Mutating an antibody Fv against a WYL domain-containing protein

The target is a WYL domain-containing protein from Planctomycetaceae.

Target sequence: MRQSSRTVSVKIRFESQAAQTVSQIIWDKSQEIRKLKGGAIEFRARVGDLEQMTDWLLSFGNQAEVISPPSLRKLIKTRISEMSQIYSKKSSRN

Starting Fv, numbered sequentially along each chain: VH: QVQLQESGPGLVKPSQTLSLTCTVSGGSTSSFLYTVSWIRQPPGKGLEWIGVIYPFGSTDYSPSLKSRVSISWDTSKNQFSLKLSSVTPADTAVYYCARIRTTKIDDGDQYWGQGTMVTVSS VL: QSALTQPPSVSGTPGQSVTISCAGANNDIGDDNYVSWYQQLPGTAPKLMIYKNSNRASGIPDRFSGSKSGNTASLTISGLQAEDEADYYCASYDKKLTGVFGTGTKLTVL

Backbone model:
Amino acid sequence: MRQSSRTVSVKIRFESQAAQTVSQIIWDKSQEIRKLKGGAIEFRARVGDLEQMTDWLLSFGNQAEVISPPSLRKLIKTRISEMSQIYSKKSSRN
Amino acid sequence: QVQLQESGPGLVKPSQTLSLTCTVSGGSTSSFLYTVSWIRQPPGKGLEWIGVIYPFGSTDYSPSLKSRVSISWDTSKNQFSLKLSSVTPADTAVYYCARIRTTKIDDGDQYWGQGTMVTVSS
Amino acid sequence: QSALTQPPSVSGTPGQSVTISCAGANNDIGDDNYVSWYQQLPGTAPKLMIYKNSNRASGIPDRFSGSKSGNTASLTISGLQAEDEADYYCASYDKKLTGVFGTGTKLTVL
């Protein structure tokens, strides 16, 4: 049986460098962008796929921060932790 | 470069669900910049937009088809699915998938599949 | 939902200019919408000719031009050639990525 389509509300802070790129593209039909001080923006949308959004957000490095929901923050934290573990290992690996 | 190919049954019986797959191939590294749309064209008639799926999985559908249509995306296979339920002969058409940009940074970059004919007949 | 209105057919002779109109109902082609134009040869998928009202797609000759004013868009083909004989569709799209196609115009080159 077909899986029902559910959306999750997301709120992302983009710093000024990323904000210019993000503001010029329609990422989702529901997106709303609010300008913040210093050229940063708050991006809000209702999205159906948090895994794809995780990949997208990671491409911005430290220029993107998930404000909500907690589940998306957790996906980001997990990916960052896994990446950090790779680079924290000593070069004795064979 | 980027190529799209529709696939699925060419013949569907009335009241069944039409199910098509659009496979995207070629080196697209910026899939986040595109939507995927489904469009159909009944024989001898004009183009009809069916719906669109956005990079993060939300969808929008033609009001006339909204109650019967579903579009989904399998990112692991770079495949998009169209399902249209409760079909009638009026759903007979060539079905296209297309990557059609509707962003502010629109540079005319579009890719269309060849189309696949679906006939709805008892 | 209303398709954009196009004349069912237009014709011209080689070397002439023809214009295909595209009209929307109530704000379908308003300030917040862009118009694109597609050429469709028999048995093939549509080919993008014009996007964002007046920009030619890659490889499209400058004798194809588009414009938009108010709730109406136009495709003008100058220096008409026999190979321009095809069906032409306008489409309107907004920032929410919804699309509406025109009814289509058959261009005959006499």

All structures and effects here come from comparing computed models of the complex, and none is measured.

The VH F56N mutant should bind far less tightly than the parent sequence. In CDR-H2, F56 packs against target W27, V47, Q52, M53 and W56, while its backbone hydrogen-bonds to that of target G48 and D49. Asparagine gives no reliable binding mode, probably because a small amide cannot fill this largely hydrophobic site.

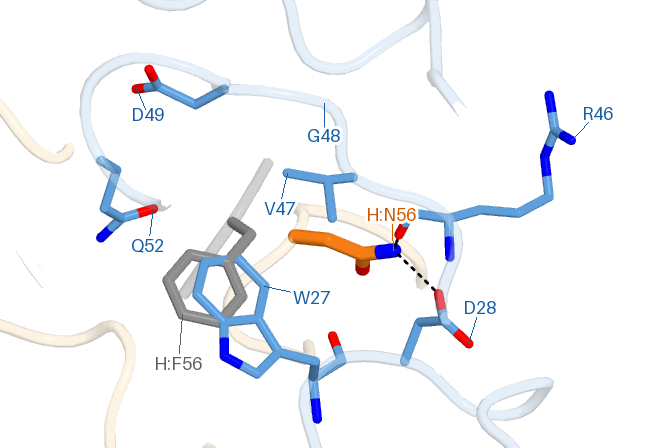
VH F56N near target W27, V47 and Q52, with the old side chain gray, the new one orange and target residues blue. The close-ups each come from a single predicted structure, whose polar contacts are dashed; the text follows the consensus of the predictions, so the two can differ.

VH F32M comes up as probably neutral for affinity. This CDR-H1 ring lies against target W27, D55 and W56, whereas methionine only grazes target Q52. VH L33 picks up target W56, which may compensate. We keep the phenylalanine.

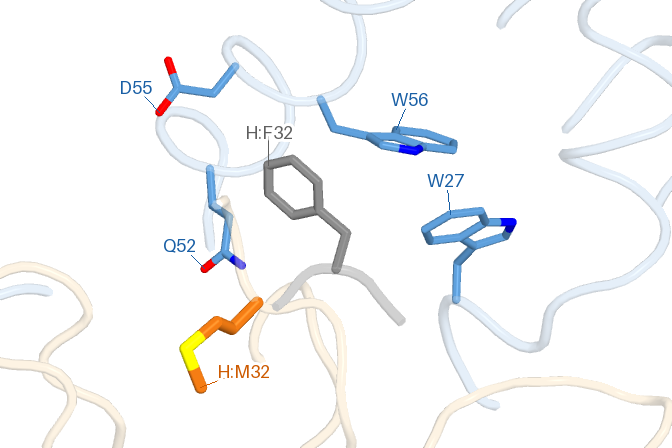
VH F32M with target W27, Q52, D55 and W56.

With VH K104I, in CDR-H3, predicted binding is much like that of the parent sequence. Isoleucine gives up the hydrogen bond to the target S23 backbone but still rests on target Q24, and VH Y54 gains target I26. The charge seems dispensable, though lysine stays.

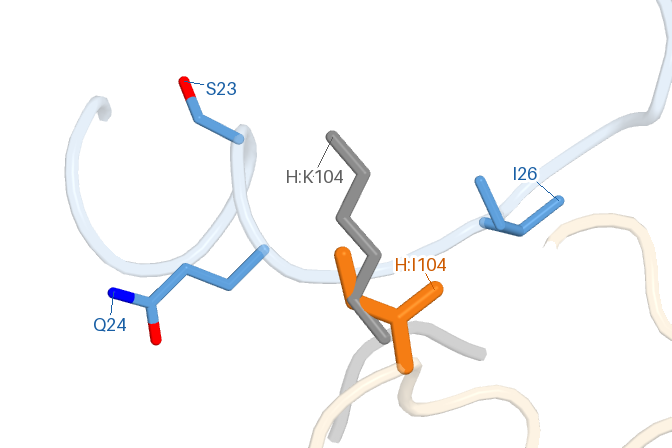
VH K104I with target S23, Q24 and I26.

After VH L33F, Y54F and F56Y together, the Fv is expected to hold the target far more loosely. In the parent sequence, L33 covers target I25 and W27, and Y54 lies on target D28 and K29. The mutant finds no convincing placement. I suspect position 56, but the three effects are confounded.

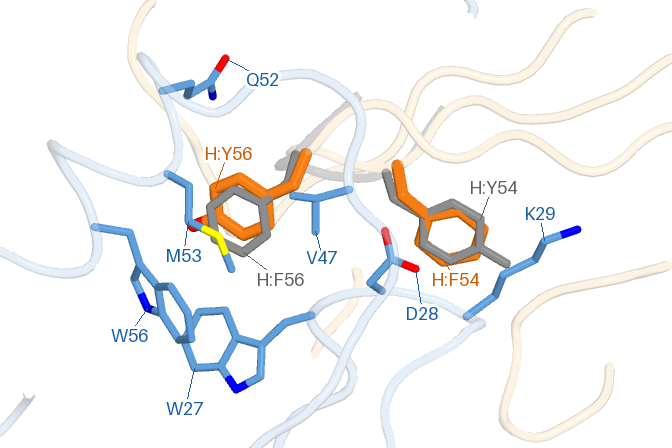
VH F56Y and Y54F with target W27, D28, K29, V47 and W56.

Introducing VH T102L is predicted to strengthen binding. Threonine at this CDR-H3 position only brushes target I26, while leucine packs on target I25 and W27. A longer, nonpolar side chain presumably buries more of this hydrophobic stretch. T102L enters the parent sequence.

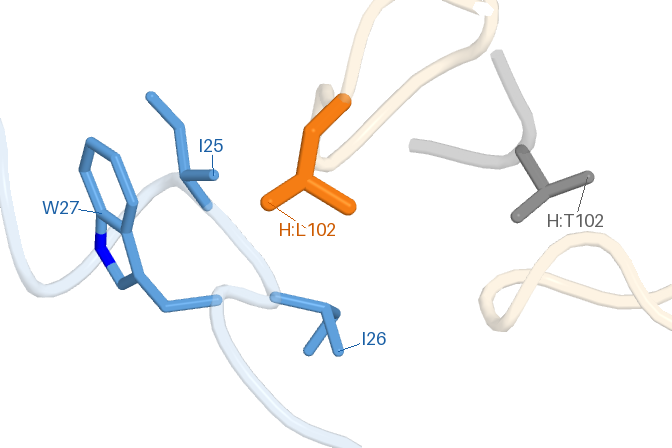
VH T102L with target I25, I26 and W27, the old binder superposed on the new pose.

Predicted affinity following VH F56Y alone turns out far lower. Phenylalanine sits against target V47, Q52, M53 and W56, and adding just a hydroxyl leaves the complex without a dependable pose. The site may lack room or a partner for that group, and this mutation could by itself explain the triple mutant.

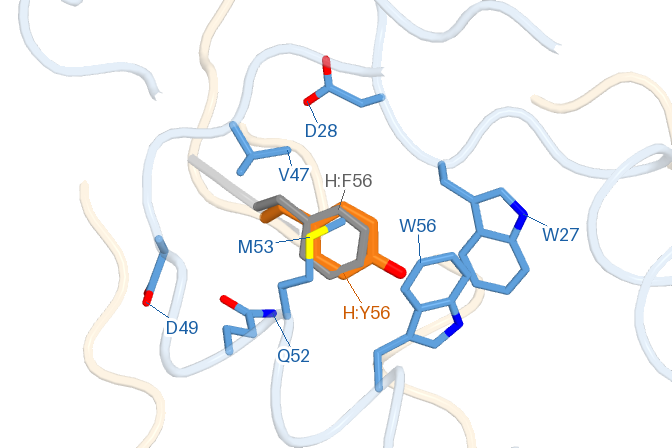
VH F56Y with target W27, V47, M53 and W56.

The VH F56I mutant should bind much more weakly than the parent sequence. Again no credible pose emerges, so hydrophobicity is apparently not enough. A short, branched side chain probably cannot reproduce the fit of a flat ring against target V47, M53 and W56.

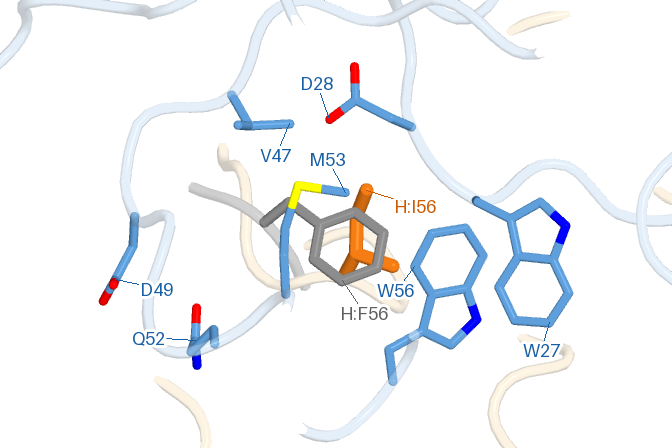
VH F56I with target W27, V47, M53 and W56.

VH D60P registers as a likely loss of affinity. This CDR-H2 aspartate forms a salt bridge with target K29. Proline still touches the lysine but cannot pair with its charge, and the backbone hydrogen bond from VH T59 to that lysine disappears. Losing these polar contacts with little in return plausibly explains the drop.

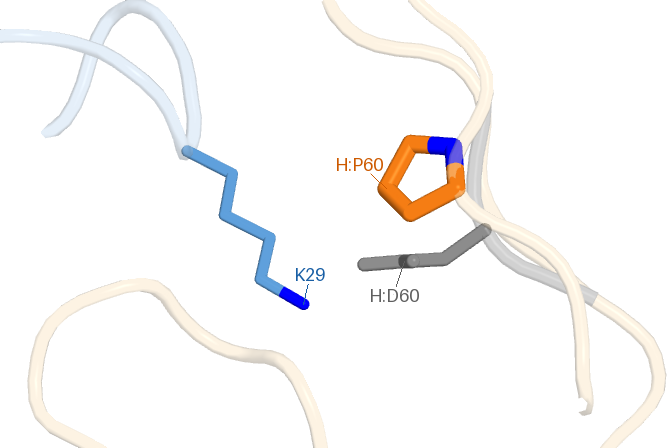
VH D60P beside target K29.

For VH T103W, modelled binding stays about level with the parent sequence. The CDR-H3 threonine scarcely reaches target I25, and tryptophan makes no lasting contact, so its bulk seems to go unused. VH T75 gains a hydrogen bond to target D49 without evident benefit, and the mutation is dropped.

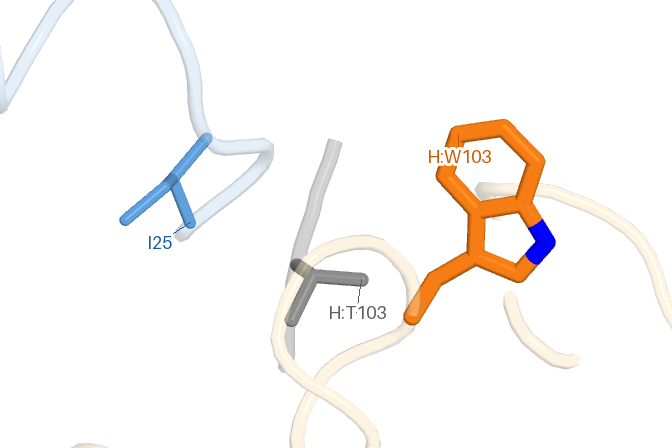
VH T103W near target I25.

After VH S31F, F32Y and F56D, the predicted grip on the target is far looser. In the parent sequence, S31 hydrogen-bonds to target Q52, and F32 lies on target Q52, D55 and W56. The mutant has no trustworthy pose. A carboxylate in the hydrophobic site of VH F56 is the obvious suspect, although it is not isolated here.

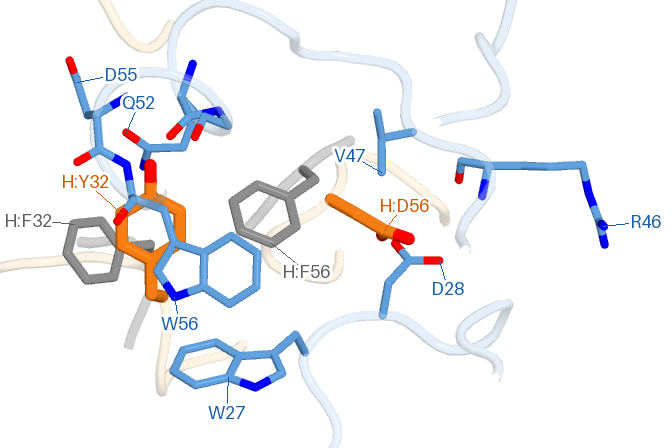
VH F56D and F32Y with target W27, V47, D55 and W56, the mutant superposed on the earlier pose.

Introducing VH D60Y is expected to raise affinity. The salt bridge goes, but tyrosine packs on target M1 and K29 and hydrogen-bonds to target D28 and the S30 backbone. VH K104 and VL K96 also gain target I26. Unlike proline, tyrosine seems to more than repay the lost charge, and it joins T102L in the parent sequence.

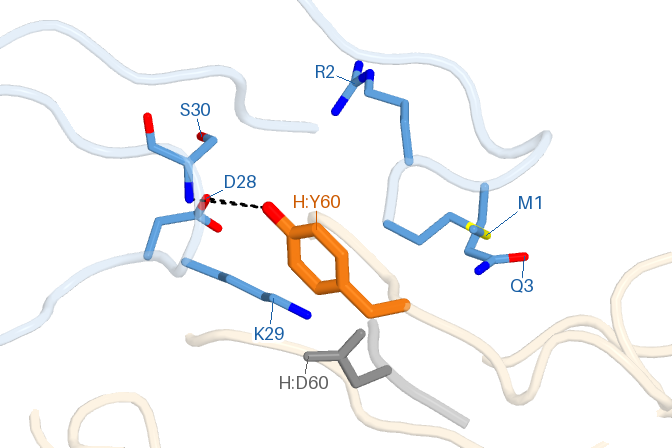
VH D60Y with target M1, D28, K29 and S30.

Following VH F32L, L33F and Y60F, computed affinity comes out lower. L32 loses steady contact with the target, while F33 keeps target W27. F60 packs on target M1, R2, Q3 and K29 but cannot make the tyrosine's hydrogen bonds. That suggests the hydroxyl matters, though the CDR-H1 mutations may contribute.

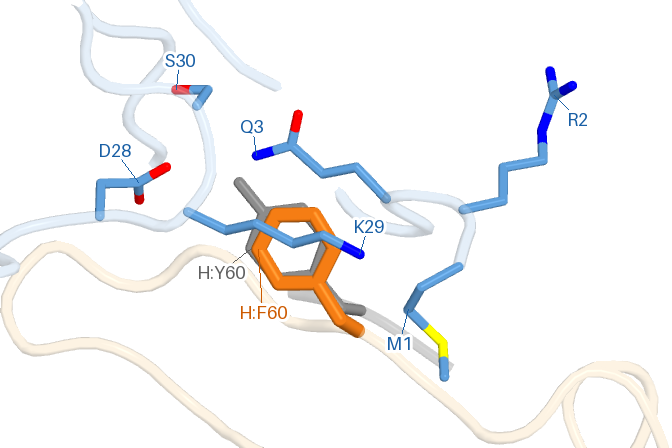
VH Y60F with target M1, R2, Q3, D28, K29 and S30.

The mutant combining VH F32Y, VH S58R and VL K96I should bind less tightly than the parent sequence. Y32 shifts onto target W27 and W56. In CDR-H2, R58 loses serine's hydrogen bond to target D28 and comes close to target R46, where repulsion is plausible. In CDR-L3, I96 gives up target I26 and the hydrogen bond to the K29 backbone. Any of these could be responsible.

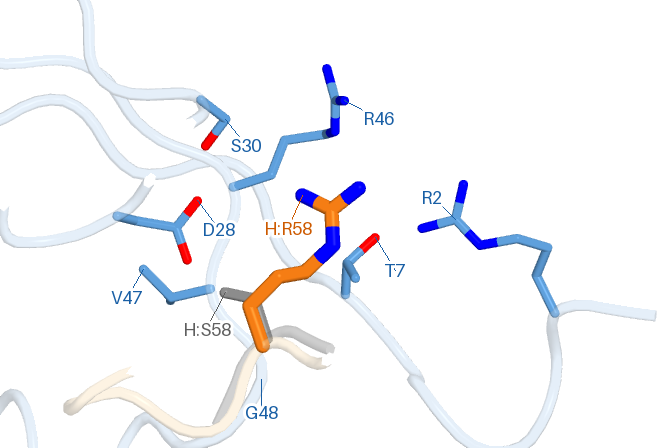
VH S58R with target T7, D28 and R46.

VH F32S, Y54L and Y60N together signal a large predicted loss of affinity. With these three aromatic rings gone, S32 falls out of contact, L54 keeps target D28 and K29 but loses W27, and N60 barely reaches target K29. The pose shifts, and VH L102 and VL K96 lose target I26. Reduced packing is a likely cause, but I cannot apportion it.

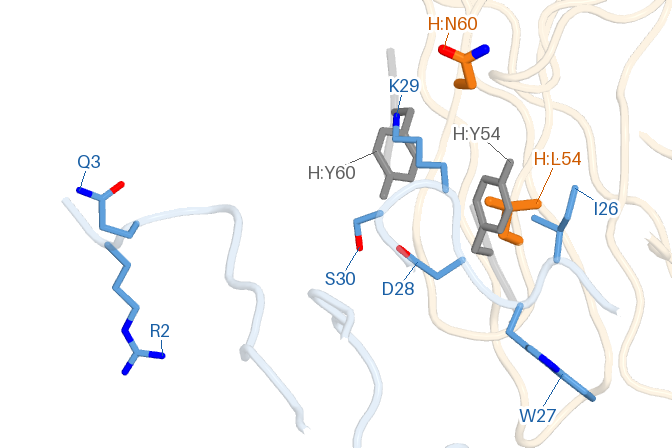
VH Y54L and Y60N with target W27, D28, K29 and S30.

With VH Y54F, G57L and Y61E, all in CDR-H2, the Fv is modelled to bind more tightly. F54 stays on target D28 and K29 but leaves W27. L57 packs on target D49, which glycine only skimmed. E61 just reaches target M1 and R2, where tyrosine had no steady contact, perhaps adding a weak attraction to the arginine. These modest changes do not single out a cause, and all three mutations pass into the parent sequence.

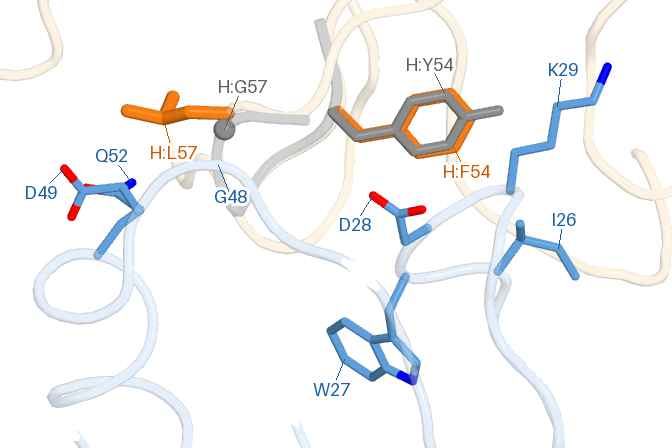
VH Y54F and G57L with target W27, D28, K29, G48 and D49.

After VL G99A, the Fv should hold the target about as tightly as the parent sequence does. This CDR-L3 glycine makes no stable contact, and the added methyl only grazes target M1. The position looks peripheral, and glycine is retained.

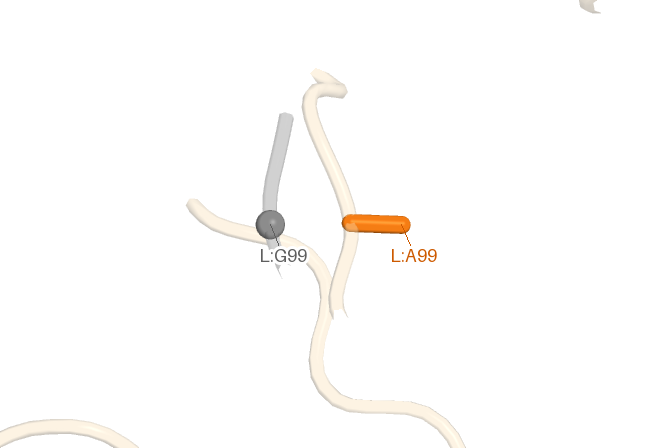
VL G99A, with no target residue close enough to be drawn.

Introducing VH F56Q is predicted to weaken binding sharply. The ring's packing against target W27, V47, Q52, M53 and W56 gives way to no reliable pose at all. Glutamine reaches further than asparagine but is still polar and flexible, and the site seems to need both the shape and the nonpolar character of phenylalanine.

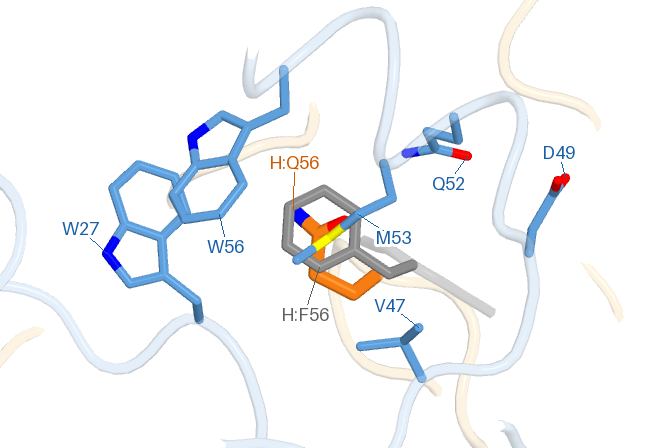
VH F56Q with target W27, V47, M53 and W56.

Predicted affinity following the reversion VH L57G is essentially unchanged. Packing on target D49 fades to a light touch on target G48 and D49, while VH L102 trades target I26 for W27. Leucine stays, but the earlier gain more likely comes from VH Y54F, Y61E or both.

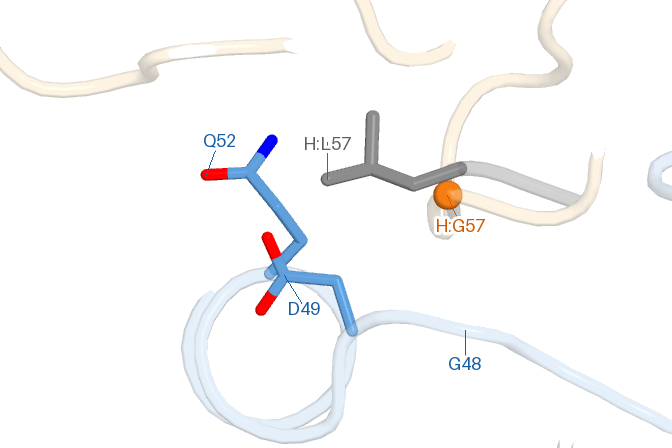
VH L57G with target G48, D49 and Q52.

The best design overall carries VH Y54F, G57L, D60Y, Y61E and T102L, with VL unchanged. It is predicted to bind far better than the starting Fv, although its modelled interface is only moderately certain.

Final Fv: VH: QVQLQESGPGLVKPSQTLSLTCTVSGGSTSSFLYTVSWIRQPPGKGLEWIGVIFPFLSTYESPSLKSRVSISWDTSKNQFSLKLSSVTPADTAVYYCARIRLTKIDDGDQYWGQGTMVTVSS VL: QSALTQPPSVSGTPGQSVTISCAGANNDIGDDNYVSWYQQLPGTAPKLMIYKNSNRASGIPDRFSGSKSGNTASLTISGLQAEDEADYYCASYDKKLTGVFGTGTKLTVL

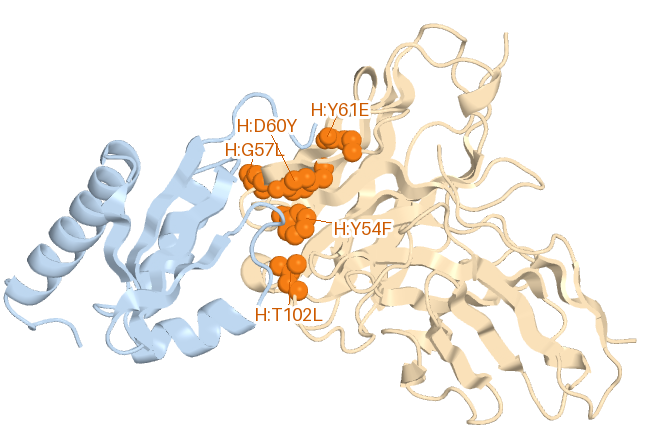
The whole final complex, with the target pale blue, the binder pale orange and side chains that differ from the start as orange spheres.

Above all, the predictions favor phenylalanine at VH 56, set against target W27, V47, Q52, M53 and W56, with its backbone bonded to target G48 and D49. They favor leucine at VH 102 for the hydrophobic stretch from target I25 to W27, and tyrosine at VH 60 to pack on target K29 and hydrogen-bond to target D28 and S30. Phenylalanine at VH 54 and glutamate at VH 61 are supported only jointly.

The modelled complex also has VH S58 hydrogen-bonding to target D28, and VL D94, K96 and T98 gathered around target K29, polar contacts that seem worth preserving although none is tested alone. VH 32, 57, 103 and 104 and VL 99 each tolerate the single mutation tried, without a gain.

The models argue against replacing VH F56, even with tyrosine or isoleucine, and against proline at VH 60. Less directly, since the evidence comes from combined mutations, they discourage stripping several aromatic rings from CDR-H1 and CDR-H2, removing the hydroxyl of VH Y60, or placing a positive charge beside target R46.